# Nanobody recognition of a nicotinamidase-related amidase

The target is a nicotinamidase-related amidase from Bacteroidota.

Target sequence: MKALLIMDMQRGAFDPMDARYDAENVLERINLLSARFRSLGLPVIFIQHDGSREGFFIPGTSEWEILDELGKRSDDVVIVKTANDSFYKTELDQVLREKGVDELVITGCSTDFSVDCTVKAGLSRDYLITVISNAHTTRSRPQMTAMLAVEYFNMLWARLAPTKEKIKLLSCEEFLKNS

Starting nanobody, numbered sequentially rather than by an antibody scheme: QVQLQESGGGLVQAGGSLRLSCAASGSSIKHSVLGWYRQAPGKEREFVAGITSRGSANYADSVKGRFTISRDNAKNTVYLQMNSLKPEDTAVYYCAVIPPPDSGMLITSPDSYDYWGQGTQVTVSS

Predicted complex (target, then binder):
Amino acid sequence: MKALLIMDMQRGAFDPMDARYDAENVLERINLLSARFRSLGLPVIFIQHDGSREGFFIPGTSEWEILDELGKRSDDVVIVKTANDSFYKTELDQVLREKGVDELVITGCSTDFSVDCTVKAGLSRDYLITVISNAHTTRSRPQMTAMLAVEYFNMLWARLAPTKEKIKLLSCEEFLKNS
Amino acid sequence: QVQLQESGGGLVQAGGSLRLSCAASGSSIKHSVLGWYRQAPGKEREFVAGITSRGSANYADSVKGRFTISRDNAKNTVYLQMNSLKPEDTAVYYCAVIPPPDSGMLITSPDSYDYWGQGTQVTVSS
Repeated sequence: MKALLIMDMQRGAFDPMDARYDAENVLERINLLSARFRSLGLPVIFIQHDGSREGFFIPGTSEWEILDELGKRSDDVVIVKTANDSFYKTELDQVLREKGVDELVITGCSTDFSVDCTVKAGLSRDYLITVISNAHTTRSRPQMTAMLAVEYFNMLWARLAPTKEKIKLLSCEEFLKNS
Repeated sequence: QVQLQESGGGLVQAGGSLRLSCAASGSSIKHSVLGWYRQAPGKEREFVAGITSRGSANYADSVKGRFTISRDNAKNTVYLQMNSLKPEDTAVYYCAVIPPPDSGMLITSPDSYDYWGQGTQVTVSS
């Protein structure tokens, strides 16, 4: 069974919206994916970062809130995390196992932080990993543009040695064609 | 691309006050986190104060109650009001910015900050 992970799509990371590379299109693609998953009765899981120890994304603040544009429902699963790895000291692994999930379809931000950490943690836990290549984003850094970071990490994930199976890289369009 | 320029440093006697300013250019700081750091001779750069885009402030224990960080988004400027200065406050003071943050970035860690100013010297005589 597949589950969609929507990672850290929180207001403070997208204020303004153009703080992240291609953010409006990434958001639109995530919404297409979540609509498909809901239509198939498949889990849509939000990952929400609690940054209380870091000084950002503090629960109860507007910057911490999941973007309204994502259409989160009151009965959606929300996993709160305090590290970049979404599995670290969270209920994520337990919730996925209880639902019979063995494949993670990963979207969200930031490509080079929580997304990367969670992709690798999921791989090490023998999940089948599909990364939607055009449904994750980051900001430009002094060392690398956001566009190059997205391209670099997609290349990197596609080349990682398998644990159970190799990571699949599919565009949103390619994924929706097959599902 | 943010450029940062500190000003307001100088020589002051113990018990005195200074106000540091950091003017940003190239991009708005409205949505950014801003920090002040300092480095004394022979020591590592240390966190002094940080302020989130919403105005929540954090302070190092050594300056709590004496220093106040503030921001003026309209002037694209962050400030550090330093009162009751001590000789151990002598250092080069740097301002720094985190653009809209990623999860896991720590306001008290210099590695979290993308852009830094050139620094301004503060010297507190006894």

All structures and effects on binding described here come from computation, not from experiment.

## CDR3 and the target's arginines

The first design carries p.Asp102Tyr in the binder's CDR3 loop. Asp102 forms salt bridges with target Arg20, Arg139 and Arg141, hydrogen-bonds to Ser110 and rests against Phe113. By the model, the variant is far less likely to bind than the starting nanobody, which remains the template, the best design so far. No reliable pose emerges, probably because a bulky, neutral ring can neither fit among the arginines nor balance their charge.

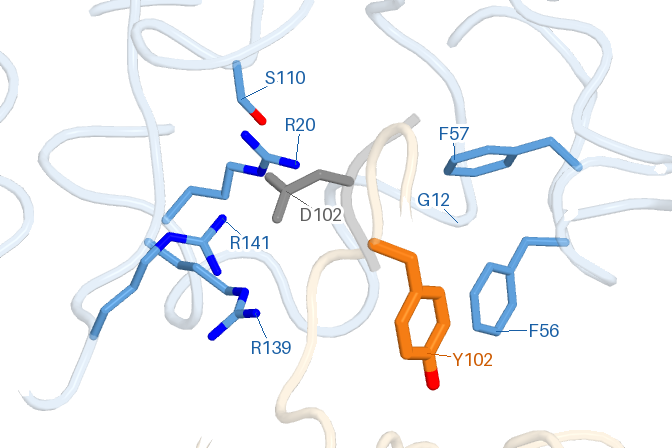
Binder p.Asp102Tyr near target Arg20, Arg139 and Arg141, with the old side chain gray, the new one orange and target residues blue. Throughout, dashed lines are the polar contacts of just the one model drawn; the text follows the consensus of the predictions, so the two can differ.

The substitution p.Asp114Phe replaces another CDR3 aspartate, which pairs with target Arg139 and lies against Pro142. It is predicted to destabilize the complex greatly. The ring touches target Arg141 and Pro142, but the salt bridge is gone and contacts shift elsewhere. Nonpolar contact seems a poor replacement for this aspartate's pairing.

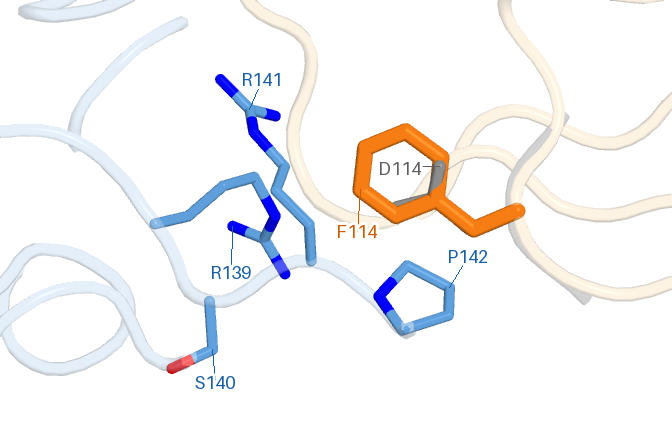
Binder p.Asp114Phe beside target Arg139, Arg141 and Pro142.

With p.Asp102Glu, the binder residue held by target Arg20, Arg139 and Arg141 grows by a methylene group. The design is level with the template by the score and is not retained. Glutamate keeps the salt bridges and the contacts with target Ser110 and Phe113, suggesting that this site needs a carboxylate but allows some latitude in reach.

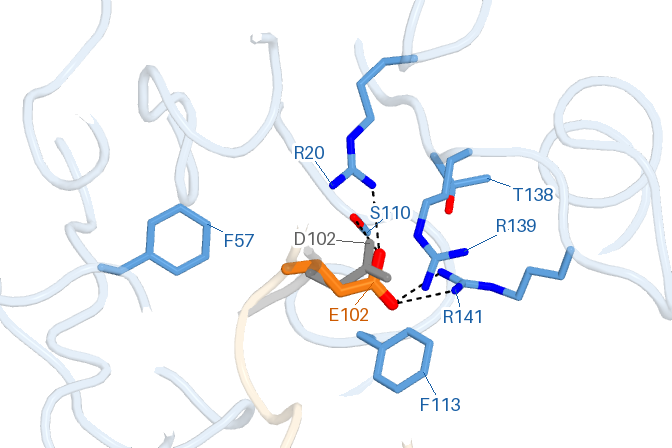
Binder p.Asp102Glu among target Arg20, Ser110, Arg139 and Arg141.

## CDR1 and the base of CDR3

In CDR1, p.His31Lys replaces a histidine that lies against target Asp15 and hydrogen-bonds to it. Predicted binding is essentially unchanged, and the template stands. Lysine forms a salt bridge with Asp15, while CDR3 loses some contact with target Phe56 and Phe57. The new ion pair may simply be worth little more than the interactions given up.

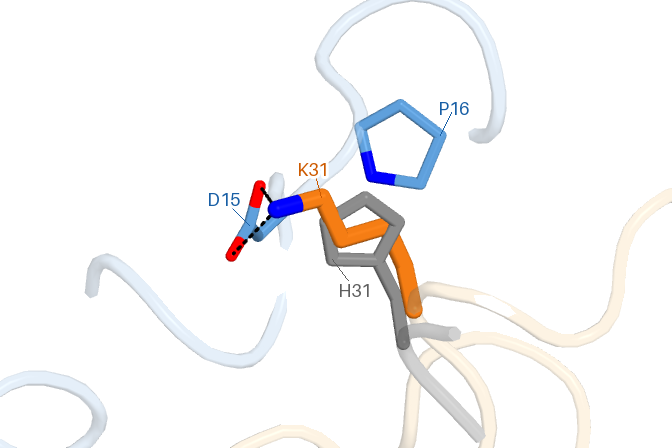
Binder p.His31Lys beside target Asp15 and Pro16.

The next design, p.Asp114Ser, alters the binder aspartate that meets target Arg139 and Pro142. It is inferior by the score. Serine still touches Pro142, and the salt bridge is the only contact lost, which points to that pairing as the cause.

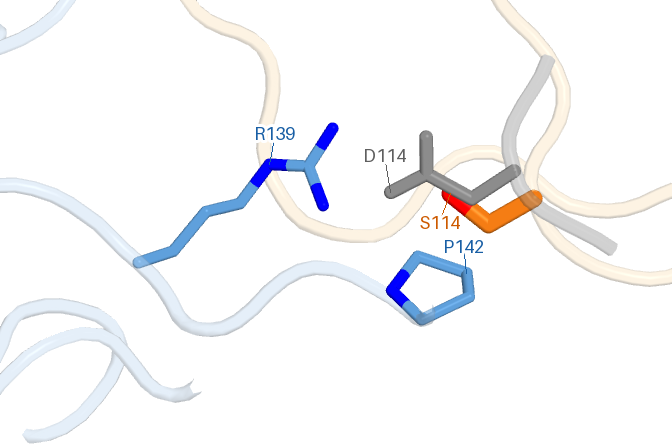
Binder p.Asp114Ser with target Arg139 and Pro142.

## The CDR3 loop and neighboring CDR2

One design combines p.Ile98Lys, p.Ser103His and p.Leu106Met. Binder Ile98 touches target Phe56, binder Ser103 hydrogen-bonds to target Asp8 and Ser114 while resting on His49, and binder Leu106 lies against target Glu54. The combination is predicted to impair binding severely, and the nanobody cannot be placed with confidence. Histidine may crowd the serine's site, or lysine may bring charge into unsuitable surroundings, but the effects cannot be separated.

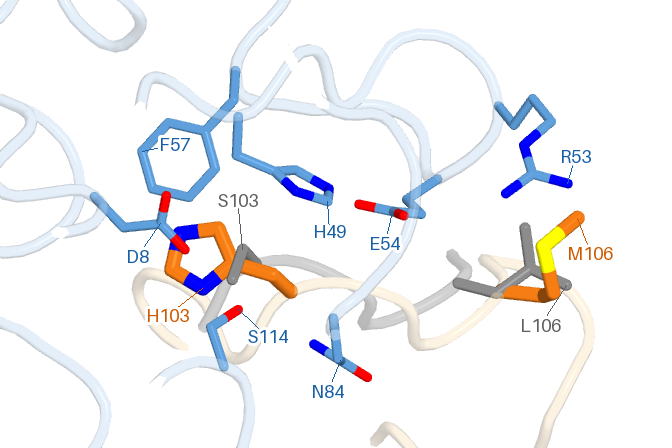
Binder p.Ser103His and p.Leu106Met near target Asp8, His49, Glu54 and Ser114.

Taken alone, p.Ile98Leu moves a branch in the binder side chain that touches target Phe56. The design is far superior by the score and becomes the template. Leu98 only grazes target Arg139. Elsewhere, binder Thr52 meets target Phe56 and binder Arg54 bonds with target Asp15 and Ser62, while some packing on target Phe56, Phe57 and Thr61 disappears. Removing a branch next to the backbone may let the loops settle better. The contacts alone do not explain the gain, since several of the same shifts accompany p.Asp114Phe.

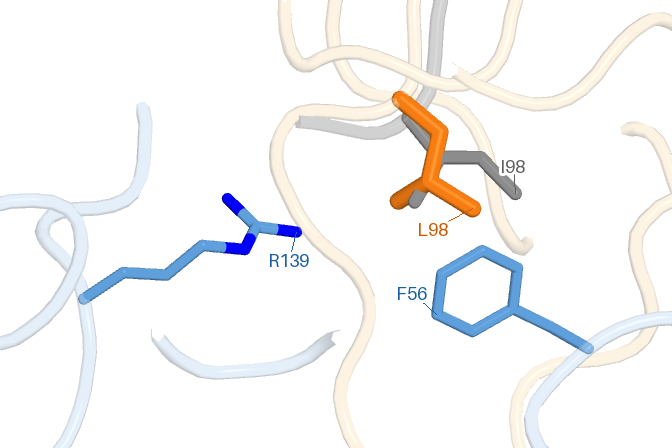
Binder p.Ile98Leu with target Phe56 and Arg139.

The Leu98 template next receives p.His31Ala, p.Arg54Tyr and p.Ser103Leu. Here binder His31 contacts target Asp15 and Pro16, binder Arg54 bonds with target Asp15 and Ser62, and binder Ser103 hydrogen-bonds to target Asp8, Ser114 and Asn84. By the model, this design is much less likely to bind. Ala31 keeps only the Pro16 contact, and Tyr54 hydrogen-bonds to Asp15 while touching target Ser62 and Glu63. Leu103 meets target Asp8, His49 and Phe57 without hydrogen bonds. Losing a hydroxyl beside Asp8 is a plausible cost, though it is not tested alone.

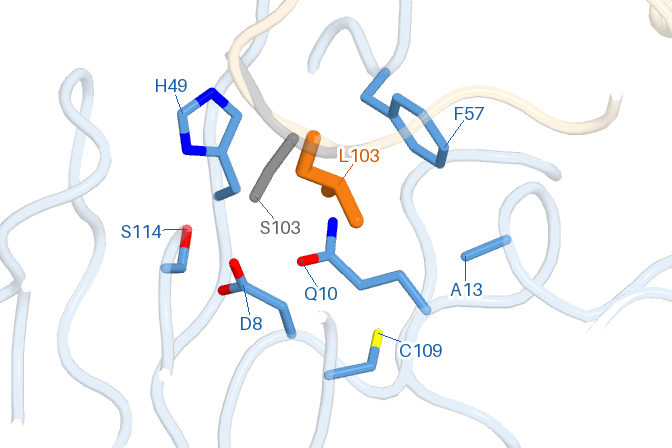
Binder p.Ser103Leu among target Asp8, His49, Phe57 and Ser114.

Another design joins p.Arg54Lys, p.Asn58Leu and p.Ile107Val. Binder Arg54 engages target Asp15 and Ser62, binder Asn58 brushes target Gly55, and binder Ile107 touches Gly55 and shares a backbone hydrogen bond with target Glu54. The score hardly moves, so none is carried forward. Lys54 keeps the Asp15 salt bridge, Leu58 has no consistent partner, and Val107 preserves the backbone bond. The survival of the main interactions probably accounts for the tie.

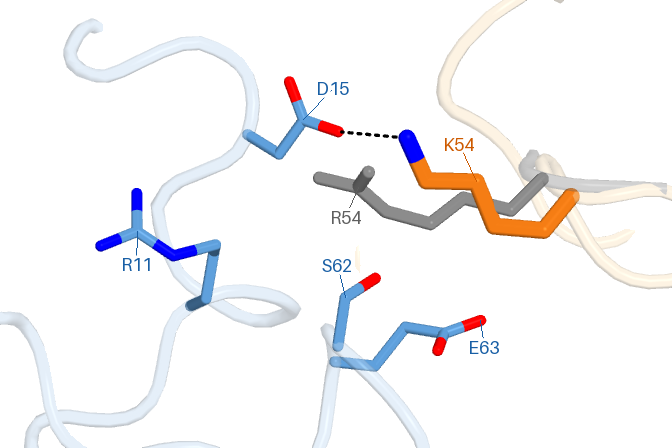
Binder p.Arg54Lys near target Asp15, Ser62 and Glu63.

## The edge at target Arg139 and Pro142

The substitution p.Asp114Ser returns, now on the Leu98 template, where the aspartate still pairs with target Arg139 and touches Pro142. It is predicted to impair binding greatly. Serine makes no lasting contact with the target, and binder Tyr115 also leaves Pro142. The aspartate appears to hold its aromatic neighbor in place as well as supplying charge.

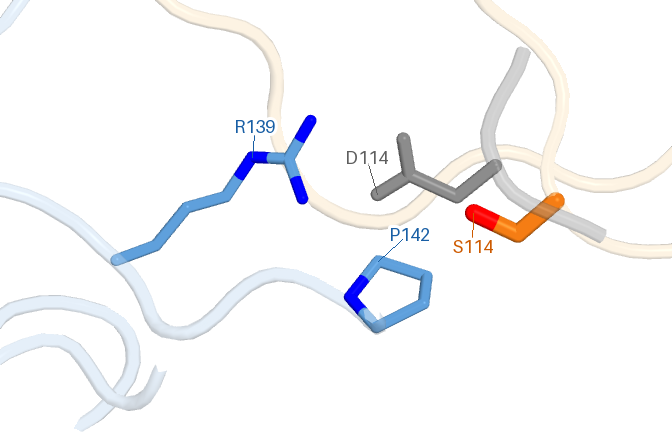
Binder p.Asp114Ser beside target Arg139 and Pro142.

With p.Asp114Glu, the same binder partner of target Arg139 and Pro142 is lengthened but keeps its charge. The design is far inferior by the score. Glutamate bridges to both target Arg139 and Arg141 and still touches Pro142, yet binder Tyr115 again loses its contact there. Charge alone is evidently insufficient: this position seems to need its carboxylate at the shorter reach of aspartate.

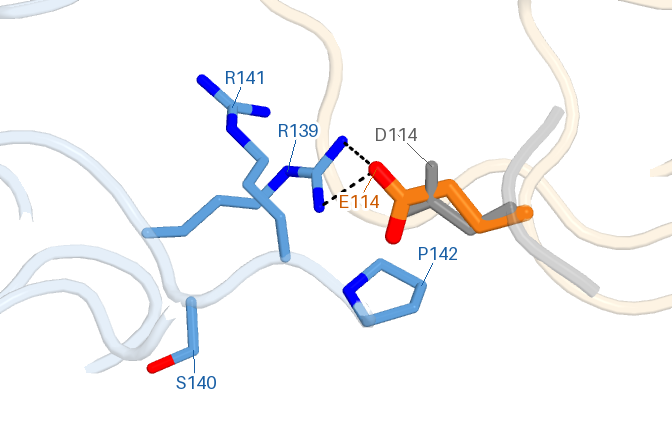
Binder p.Asp114Glu with target Arg139, Arg141 and Pro142.

## The surfaces around target Glu54, Asp8 and Ala19

In p.Leu106Gly, the binder gives up a side chain that lies against target Glu54. The design is about as likely to bind as the template, by the model, and is set aside. Glycine scarcely reaches Glu54, so the leucine's packing probably contributes little.

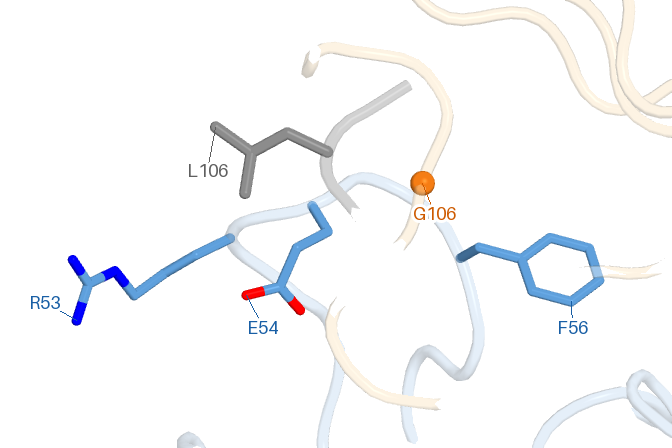
Binder p.Leu106Gly near target Arg53, Glu54 and Phe56.

The next design combines p.Arg54Tyr, p.Pro100Asn and p.Ser103Thr. Binder Arg54 bonds with target Asp15 and Ser62. Binder Pro100 touches target Ala19 and hydrogen-bonds through its backbone to Arg20 and Arg139, while the hydroxyl of binder Ser103 engages target Asp8 and Ser114. Together the substitutions are predicted to stabilize the complex, and the design becomes the template.

Tyr54 hydrogen-bonds to target Asp15 and rests on Phe56 and Glu63. Asn100 keeps the backbone bonds and adds side-chain bonds to target Arg20 and the backbone of Gly12 and Asp15. Thr103 retains the serine's bonds and adds packing against target Asp8 and Phe57. Although a little packing is lost elsewhere, a closer fit with the hydroxyl preserved may explain the gain. No single substitution can take the credit.

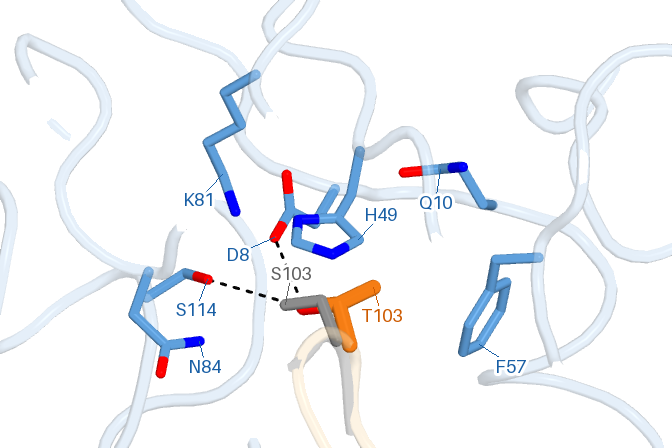
Binder p.Ser103Thr among target Asp8, His49, Phe57, Asn84 and Ser114.

On this template, p.Asn100Val removes the binder amide that bonds to target Gly12, Asp15 and Arg20. Predicted binding stays about the same, and Asn100 is kept. Valine nestles against target Ala13 and Ala19 with the backbone bonds to Arg20 and Arg139 intact, and binder Val33 regains contact with target Phe56. Compact nonpolar packing apparently serves as well as the amide's hydrogen bonds.

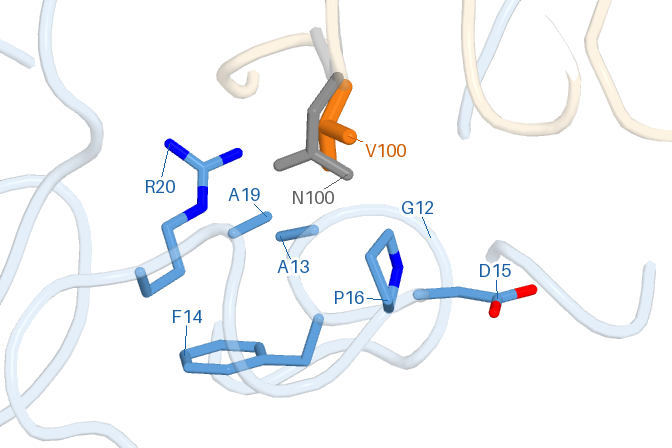
Binder p.Asn100Val near target Gly12, Ala13, Asp15, Ala19 and Arg20.

A further design carries p.Tyr54Asn, p.Asn100Trp and p.Leu106Lys. Binder Tyr54 contacts target Asp15, Phe56 and Glu63, binder Asn100 bonds to target Gly12, Asp15, Arg20 and Arg139, and binder Leu106 touches target Glu54. The set is predicted to destabilize the complex strongly. Asn54 only skims target Thr61 and Glu63, whereas Lys106 still lies on Glu54. Trp100 spreads over target Pro16, Ala19 and Arg139, keeping only the backbone bond to Arg139. Excess bulk at position 100 and the loss of the tyrosine's contacts may both contribute.

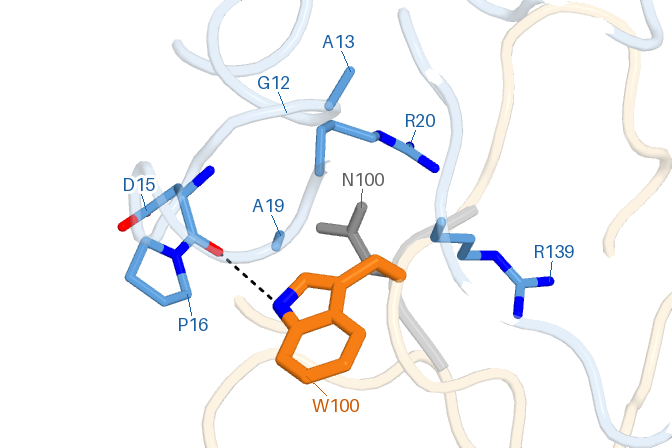
Binder p.Asn100Trp near target Pro16, Ala19, Arg20 and Arg139.

## Along the target's Arg53–Phe56 loop

The substitution p.Ile107Arg changes the binder residue that rests on target Gly55 and pairs backbone to backbone with Glu54. By the model, the design is far less likely to bind, and it yields no dependable pose. Although the nearby glutamate might seem a natural partner, a long, charged side chain may disturb a close backbone approach that both isoleucine and valine allow.

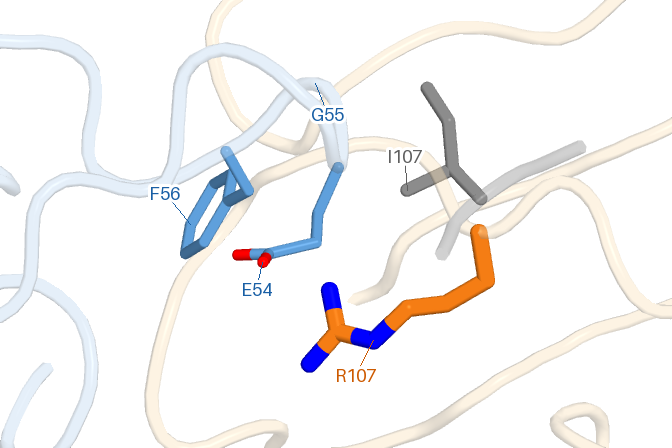
Binder p.Ile107Arg, laid onto the template's pose, with target Glu54, Gly55 and Phe56.

Next come p.His31Gln, p.Tyr54Ile and p.Gly104Pro together. Binder His31 contacts target Asp15 and Pro16, binder Tyr54 meets target Asp15, Phe56 and Glu63, and the backbone of binder Gly104 hydrogen-bonds to target Glu54. The design is inferior by the score. Gln31 merely touches Asp15, Ile54 lies on target Ile58 and Glu63, and Pro104 meets target His49, Ala83 and Asn84. Binder positions 104 and 107 both lose their bonds to Glu54, and binder Thr103 now reaches target Ser114 through its backbone instead of its hydroxyl. Proline, rigid and lacking an amide hydrogen, may reshape the loop, although the hydrogen bonds lost at Asp15 could also matter.

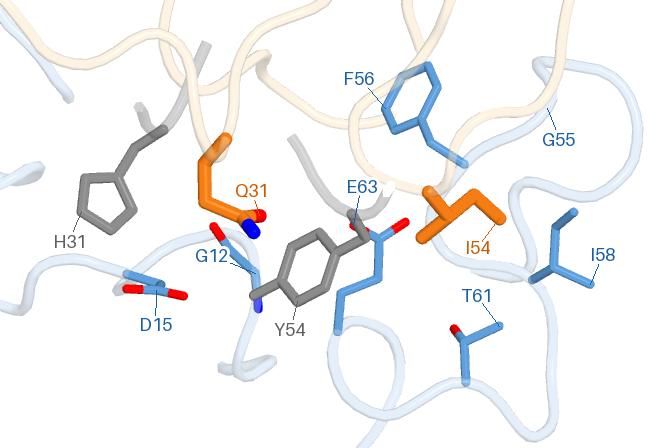
Binder p.Tyr54Ile and p.His31Gln near target Asp15, Phe56, Ile58 and Glu63.

With p.Leu106Tyr, an aromatic ring replaces the binder leucine that touches target Glu54. The design is comparable to the template by the score and is not adopted. Tyrosine reaches target Arg53 as well as Glu54, but since glycine is also tolerated, side-chain packing here seems to count for little.

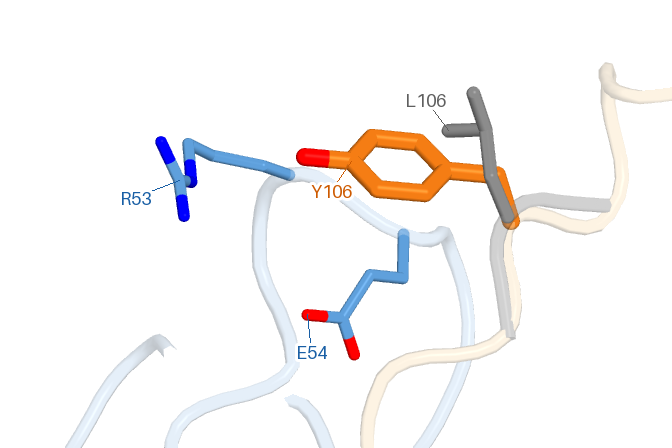
Binder p.Leu106Tyr beside target Arg53 and Glu54.

## The interface as a whole

The best design carries p.Arg54Tyr, p.Ile98Leu, p.Pro100Asn and p.Ser103Thr. It is far superior to the starting nanobody by the score, and its interface is predicted with confidence.

Final sequence: QVQLQESGGGLVQAGGSLRLSCAASGSSIKHSVLGWYRQAPGKEREFVAGITSYGSANYADSVKGRFTISRDNAKNTVYLQMNSLKPEDTAVYYCAVLPNPDTGMLITSPDSYDYWGQGTQVTVSS

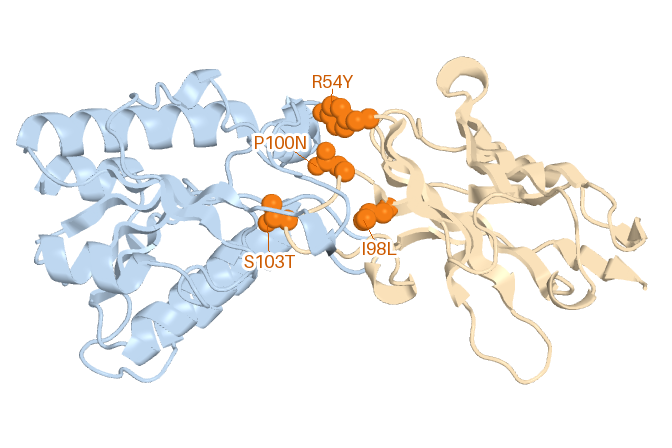
The whole final complex, with the target pale blue, the binder pale orange and the side chains that differ from the start as orange spheres.

The predictions favor a binder whose CDR3 brings acidic side chains to the target's arginines. Binder position 102 accepts aspartate or glutamate among target Arg20, Arg139 and Arg141, whereas position 114 does best with aspartate, alongside Tyr115 on target Pro142. At binder position 103, the favored designs offer a small hydroxyl-bearing side chain to target Asp8 and Ser114. They also keep Gly104 and a branched aliphatic residue at 107, whose backbones bond to target Glu54. Leucine at binder position 98 is the only substitution predicted to improve binding on its own, despite making almost no direct contact.

Other binder positions allow more freedom: histidine or lysine at 31 and arginine, lysine or tyrosine at 54 can all engage target Asp15, asparagine or valine suits 100, and 106 tolerates anything tried alone, from glycine to tyrosine. The predictions disfavor removing either acidic anchor, lengthening Asp114 or placing arginine at 107. With less certainty, because these substitutions appear only in combinations, they also argue against bulky residues at 100 or 103, lysine at 98 and proline at 104.